The target is a phosphoesterase from Bacillota, possibly a single domain of it.

Target sequence: MKLIVMSDTHGQTNEIINIINDINDADLVIHLGDYAKDAKKISEHIKQDIVYVKGNCDFRGKNTNEDEILHIQGKKIFLTHGHKYGIKYSLNGIYYKAKEINADIVLFGHSHVPLGVVHDDILFFNPGSPTIPRGMSKKSYGIIEINKKIDFKHQIIG

Starting minibinder sequence: SREEIRHRVIDAEELRRLARERGVSVKELIRELFAEAARNGMEAYPVLQGERGDPVVVLSEVVPVPQ

Structure prediction before any mutation:
């Protein structure tokens, strides 16, 4: 099962829409917030389903969970924007949350800086931002393939 | 794109070893590693911890993909 993972699009969706349609064979799109309204816009221009969570700047007014749990191919996936766990200062909050719920994968955003590491048998993955990367990073999104094992990578845009 | 993002993990044992070699606390070592990463165009992520609360540092960089 092939996932396209993105976060922190901040109102710019055209390029990532084209990328999703060019890839064509993804099974699910995940948007980790900032802005959740960008996920709705993306959903109107792609064939895949999209799952999203609210970011720290989301003002859409609808009551949507800030965090979500998915079960895919026997893996438990925790989705969060990450801002309420202080991920810009420490990853401890999401680590302890992942252990509490027995997550196999944690997807988070907020920092606009990509991360992909396996620690204590848990994949911690931040797709970065496809539009406004921060620090020394470049525009990016993530690809995660879940079968018997978990394969993950970042794709750099331009 | 002909680039990829590579991550490097420095676990708690290695952090303690490096701190001893430099004669600094682990907290001070982590600060030094973040400063060094910034000077070298690398990103440093905040510390991950294991079950005992041991720190782990993650550094990332963009590298060329071999042909």
């Amino acid at each position: 099962m092939k996932l396209i993972v993105m976060s922190d699009t901040h109102g710019q969706t055209n390029e990532i829409i084209n990328i999703i349609n060019d890839i064509n064979d993804a099974d699910l799109v995940i948007h980790l917030g900032d802005y959740a309204k960008d996920a709705k816009k993306i959903s109107e221009h792609i064939k895949q389903d999209i799952v999203y969570v609210k970011g720290n700047c989301d003002f859409r007014g609808k009551n949507t969970n800030e965090d979500e749990i998915l079960h895919i191919q026997g893996k438990k996936i925790f989705l969060t924007h990450g801002h309420k766990y202080g991920i810009k200062y420490s990853l401890n909050g999401i680590y302890y949350k992942a252990k509490e719920i027995n997550a196999d994968i944690v997807l988070f955003g907020h920092s606009h800086v990509p991360l992909g590491v396996v620690h204590d048998d848990i994949l911690f993955f931040n797709p970065g931002s496809p539009t406004i990367p921060r620090g020394m990073s470049k525009k990016s999104y993530g690809i995660i393939e879940i079968n018997k094992k978990i394969d993950f990578k970042h794709q750099i845009i331009g | 794109s002909r680039e990829e993002i590579r991550h490097r993990v420095i676990d708690a044992e290695e952090l303690r070893r490096l701190a001893r070699e430099r004669g600094v606390s682990v907290k001070e070592l982590i600060r030094e590693l973040f400063a060094e990463a910034a000077r070298n165009g690398m990103e440093a992520y905040p510390v991950l911890q294991g079950e005992r609360g041991d720190p782990v540092v993650v550094l990332s960089e963009v590298v060329p993909v071999p042909q």

Nothing here is measured: the structures are computed, and every effect on binding is a judgment drawn from how a prediction rates the interface.

## Mutant 1: Q49S

The starting design serves as the first template, and Q49S shortens a glutamine in one of its loops to serine. The template cannot be placed reliably on the target, so Q49 has no assignable partners. Predicted affinity decreases, and the change is dropped. The mutant's placement is also uncertain, leaving no contacts to explain the loss.

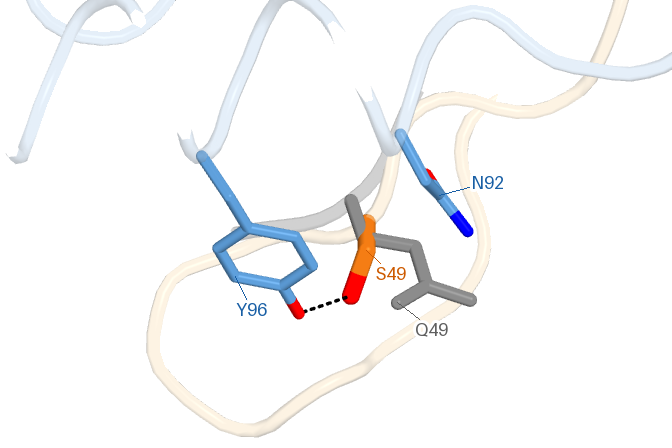
Q49S with target residues N92 and Y96; in the close-ups, the old side chain is gray, the new one orange and the target's residues blue. Each close-up shows one of several predicted models, with close polar atoms joined by dashes; the text counts only contacts that most of the models share.

## Mutant 2: I5E

I5E puts a negatively charged glutamate in the binder's first strand, replacing a hydrophobic isoleucine whose contacts are undefined. The mutant underperforms in silico, so I5 stays. No dependable binding arrangement emerges. Isoleucine favors strands and is easier to bury than glutamate, and either property could matter here.

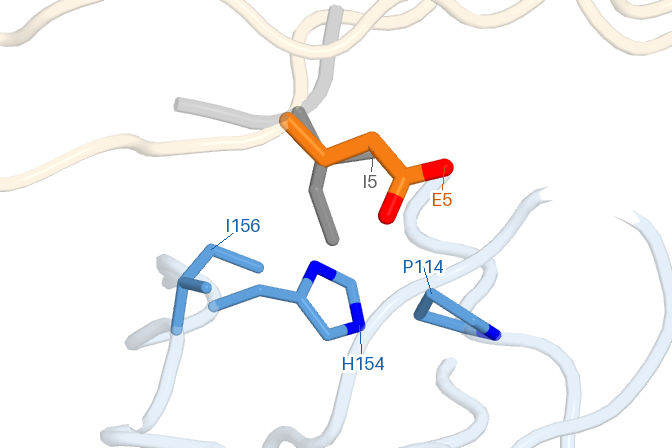
I5E, shown with target residues P114, H154 and I156.

## Mutant 3: Q49K

Binder loop residue Q49, still without known partners, becomes a positively charged lysine. Predicted binding is essentially unchanged, and the template keeps glutamine. The complex remains poorly defined. Since lysine is tolerated where serine is not, side-chain length may count for more than charge in this background.

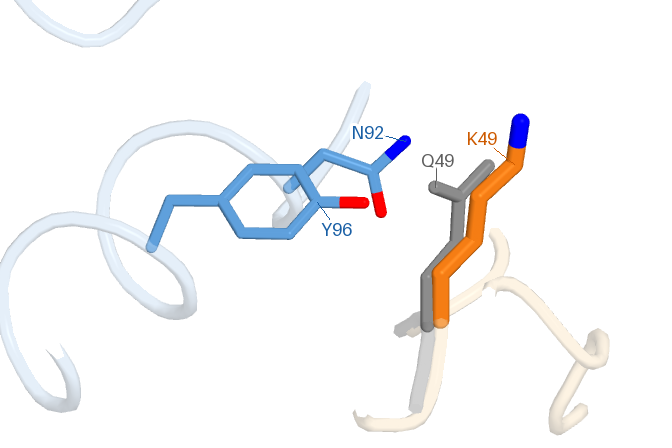
Q49K alongside N92 and Y96 of the target.

## Mutant 4: H7Q

In the binder's first strand, H7Q trades a histidine ring for a flexible amide. What H7 touches in this template is unclear. The mutant scores below the template and is set aside. Its own contacts are no clearer, though the result suggests that hydrogen-bonding ability alone does not replace histidine.

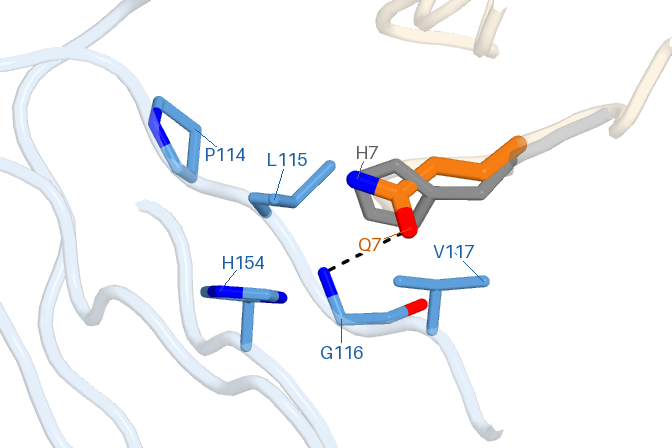
H7Q with target residues P114, L115, G116, V117 and H154.

## Mutant 5: H7I

The same binder histidine, its contacts unresolved, now becomes isoleucine, which is hydrophobic and well suited to strands. Predicted binding is reduced, and H7 remains. This mutant has no trustworthy placement either. With both a polar and a nonpolar replacement falling short, the shape or chemistry of the histidine ring may be important.

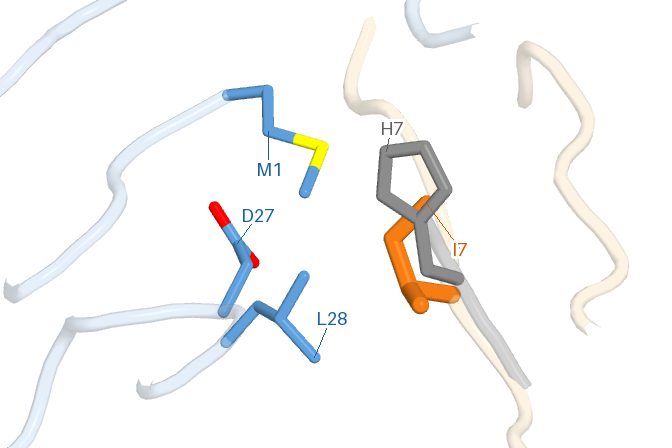
H7I, with the old binder laid onto the new pose and target residues M1, D27 and L28 drawn.

## Mutant 6: V58F

V58F introduces an aromatic ring in the binder's third strand, where the valine has no established contacts. The mutant comes out about level in the prediction, and the template keeps V58. The docking is still ambiguous, so this is weak evidence that a well-formed interface would have room for the ring.

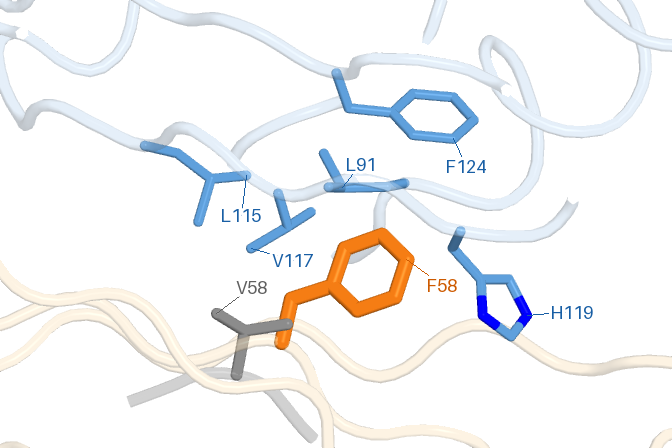
V58F among target residues L91, L115, V117, H119 and F124.

## Mutant 7: E43D

E43D shortens an acidic side chain in the binder's second strand by one methylene group while preserving its charge. No partners can be assigned to E43. Predicted affinity increases, and this mutant becomes the template.

The binder now has a well-defined position on the target. Its D43 rests against target V113, G135 and M136 and hydrogen bonds to the backbone of M136 and S137. Backbone NH groups in a loop are good partners for a carboxylate, and the shorter, less flexible aspartate probably presents its charge at a more suitable distance.

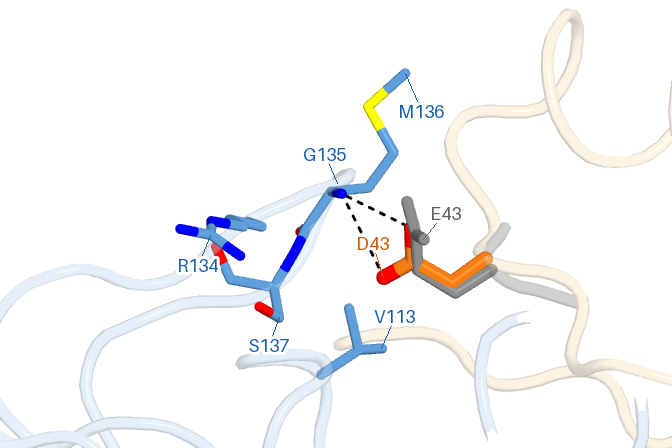
E43D with target residues V113, R134, G135, M136 and S137.

## Mutant 8: A38E

A38, in the binder's second helix, only grazes target M136, and A38E gives it a longer, charged side chain. Predicted binding holds steady, so alanine is retained.

E38 makes similarly slight contact with M136. Elsewhere, binder V56 gains contact with target H119, while binder P46 loses contact with target K88. Position 38 seems to lie at the rim of the interface, where a glutamate can remain in water at little cost.

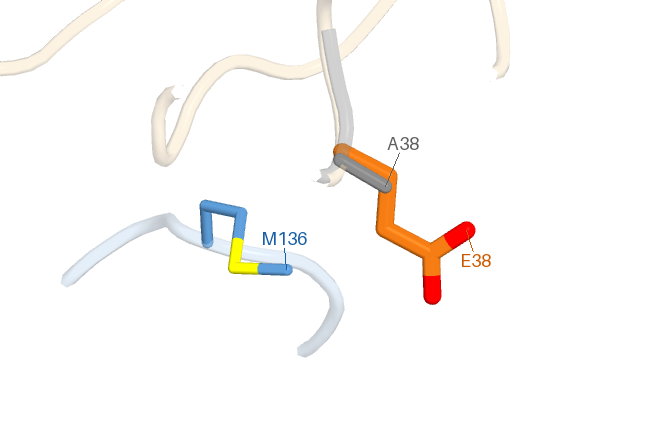
A38E and target residue M136.

## Mutant 9: L48F

L48F replaces a leucine in the binder's second strand that sits against target L91, Y95 and H119. The mutant scores about the same as the template and is not carried forward.

The phenylalanine keeps target L91 and H119 but exchanges Y95 for V117 and F124, and binder P46 loses its contact with target K88. One set of largely hydrophobic contacts appears to substitute for another without net benefit.

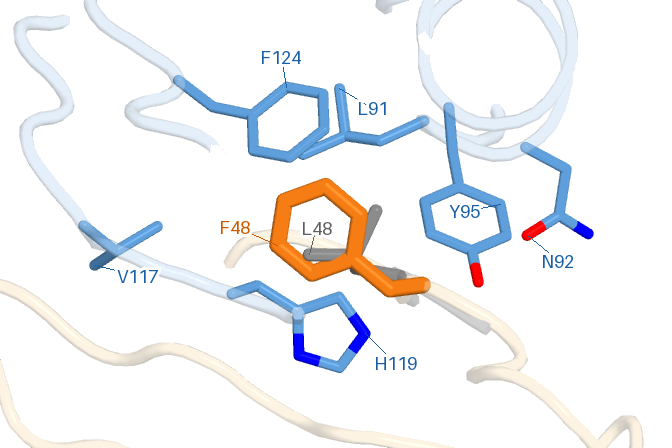
L48F with target residues L91, N92, Y95, V117, H119 and F124.

## Mutant 10: Q49L

In the current template, binder Q49 lies against target N92 and hydrogen bonds to it through its own backbone. Q49L makes the side chain nonpolar. Predicted affinity hardly moves, and Q49 stays.

L49 still touches N92, while its backbone now bonds to target H119. Together with the lysine and serine results on the earlier template, this suggests that a reasonably large side chain suffices and that the amide is dispensable.

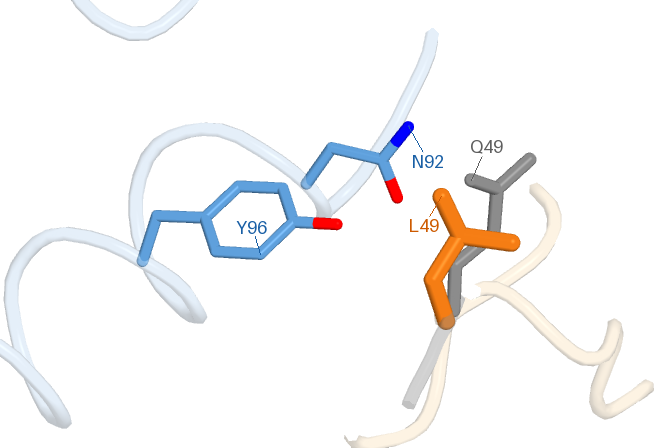
Q49L, shown with target residues N92 and Y96.

## Mutant 11: E3Y

E3, in the binder's first strand, lies along target K138 and forms a salt bridge with it. E3Y substitutes a neutral aromatic residue. The prediction shows no clear difference, so the template keeps E3.

Y3 gives up the salt bridge but contacts target K138 and I156, and binder E51 now meets target Y95. The added packing may offset the lost charge pair, which often contributes little when exposed to water.

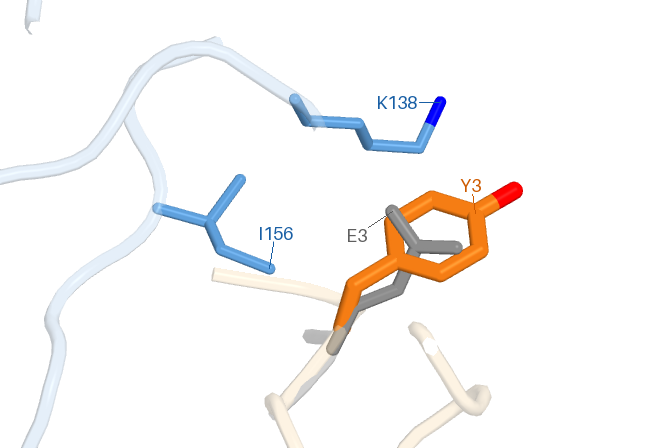
E3Y beside K138 and I156 of the target.

## Mutant 12: G53V

G53V adds a branched hydrophobic side chain to a binder loop, at a glycine that makes no consistent contact with the target. The mutant comes out far ahead in the prediction and becomes the template, now carrying E43D and G53V.

V53 itself only brushes target N92 and Y96, which seems too little to explain so large an effect. However, contacts shift along the binder's second strand: Y45 bonds to the backbone of target I87, V47 meets target L91, and L48 meets target N92. Binder H7 loses its contact with target V117 and its bond to the P114 backbone, and binder D43 loses its bond to target S137. Valine is much less flexible than glycine, so it may restrain the loop in a way that helps seat the neighboring strand.

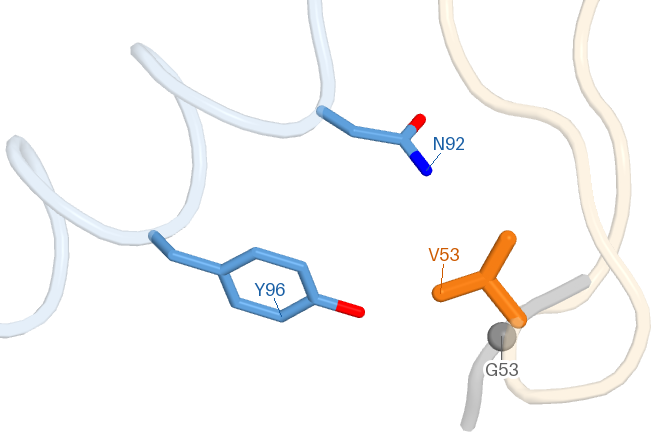
G53V with target residues N92 and Y96.

## Mutant 13: V53R

V53R replaces that binder valine, in glancing contact with target N92 and Y96, with a long, positively charged arginine. Predicted affinity decreases sharply, and V53 is kept.

R53 finds no stable partner. Binder V47 loses its backbone pairing with target L91, and binder Y45 shifts from target I87 and L91 toward V113 and P114, although binder D43 regains its bond to target S137. Simply replacing glycine is apparently insufficient; valine's compact, branched shape may be what keeps the strand aligned.

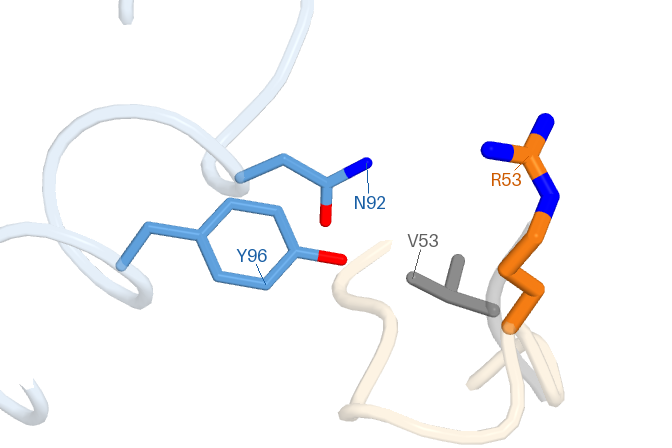
V53R alongside target residues N92 and Y96.

## Mutant 14: L48W

Binder L48 now nestles against target N92, Y95 and H119, and L48W puts a bulky indole in its place. The mutant underperforms in silico by a wide margin, leaving the template as it is.

W48 contacts target Y95, H119 and F124, and its backbone bonds to N92. Binder Y45 shifts from target I87 to V113, and binder V53 settles against target Y96. Meanwhile, the backbone bond between binder V47 and target L91 disappears, as does the bond from binder Q49 to the target's Y89 backbone. Phenylalanine is tolerated on the earlier template, but the larger tryptophan probably pries the strand from its partners.

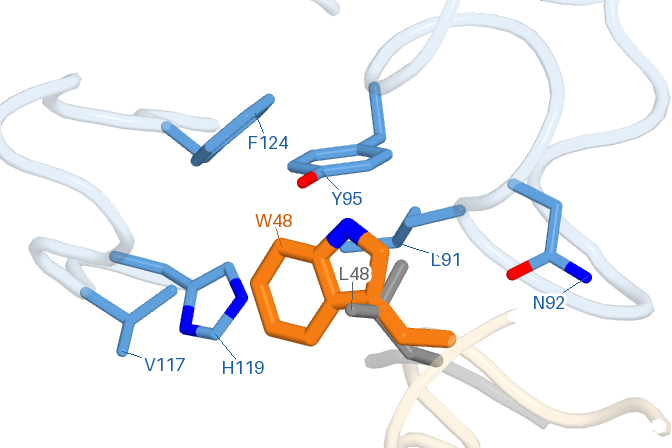
L48W among target residues L91, N92, Y95, V117, H119 and F124.

## Mutant 15: V58Y

V58, in the binder's third strand, presses against the hydrophobic target residues L115 and V117. V58Y introduces a ring tipped with a hydroxyl. Predicted binding is greatly reduced, and valine stays.

The binder can no longer be positioned with confidence. Tyrosine may crowd this patch or bury its hydroxyl without a partner. The neutral V58F result cannot separate these explanations, because that template has no well-defined interface to disrupt.

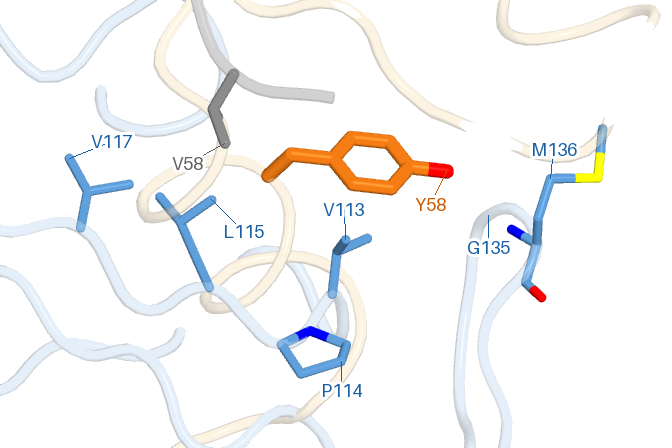
V58Y laid onto the earlier design's pose, with target residues V113, P114, L115, V117, G135 and M136.

## Mutant 16: P46V

P46 lies within the binder's second strand and touches target S90. P46V exchanges its ring for a branched side chain. The mutant scores above the template and replaces it.

V46 keeps the S90 contact and adds a backbone-to-backbone hydrogen bond with target L91. Proline lacks a backbone NH and distorts strands, so valine probably permits more regular pairing. Nearby, binder Y45 gains contact with target F108 and a hydrogen bond to S111, and binder D43 recovers its bond to the target's S137 backbone. Y45 releases target I87, and binder V9 loses contact with target V117.

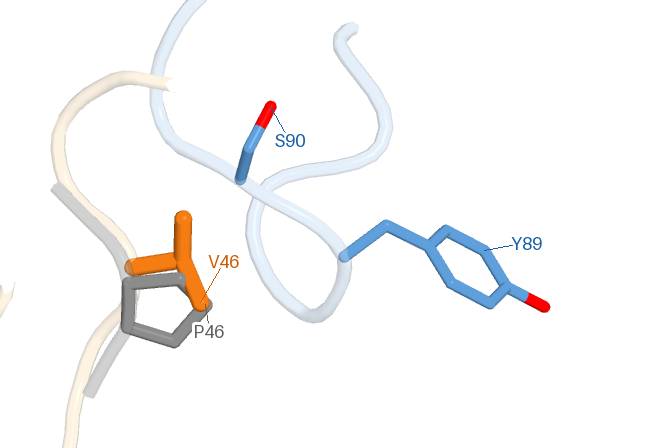
P46V with target residues Y89 and S90.

## What this target wants from a binder

The best design combines E43D, G53V and P46V, and far outperforms the starting design in silico, with a confidently modelled interface.

Final sequence: SREEIRHRVIDAEELRRLARERGVSVKELIRELFAEAARNGMDAYVVLQGERVDPVVVLSEVVPVPQ

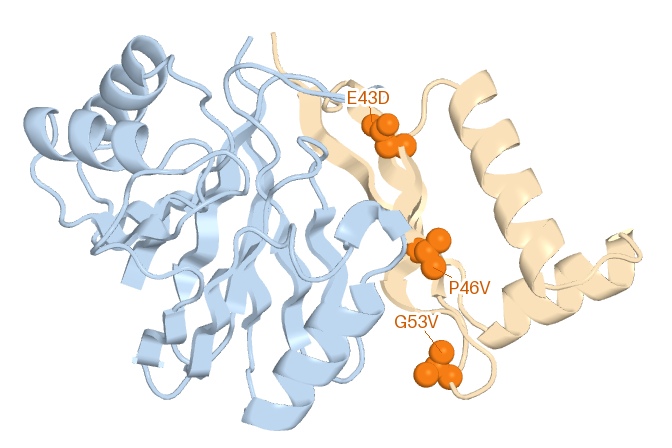
The whole final complex, with the target pale blue, the binder pale orange and side chains that differ from the start as orange spheres.

The predictions favor an interface built around the binder's second strand. At position 43, a short acidic side chain bonds to the target backbone at M136 and S137. Binder Y45 places its ring among target L91, F108, V113 and L115 and hydrogen bonds to S111 and N126, though no mutant tests it directly. Strand-forming valines at 46 and 47 pair with the backbone of target L91, and a moderately sized hydrophobic residue at 48 covers target Y95 and H119. In the following loop, valine is strongly preferred at 53, probably for its effect on conformation.

Around this core, the predictions favor keeping binder I5 against target P114, H154 and I156, binder H7 against target L115 and G116, and a small hydrophobic residue at 58 against target L115 and V117. Binder E3 and V62 both meet target K138. Positions 3, 38 and 49 accept some substitutions without predicted gain.

The choices to avoid in the binder are glutamate at 5 or 43, glutamine or isoleucine at 7, proline at 46, tryptophan at 48, serine at 49, glycine or arginine at 53, and tyrosine at 58. Across these mutants, predicted binding benefits more from compact residues that support hydrogen bonds to the target's backbone than from large side chains that reach for extra surface.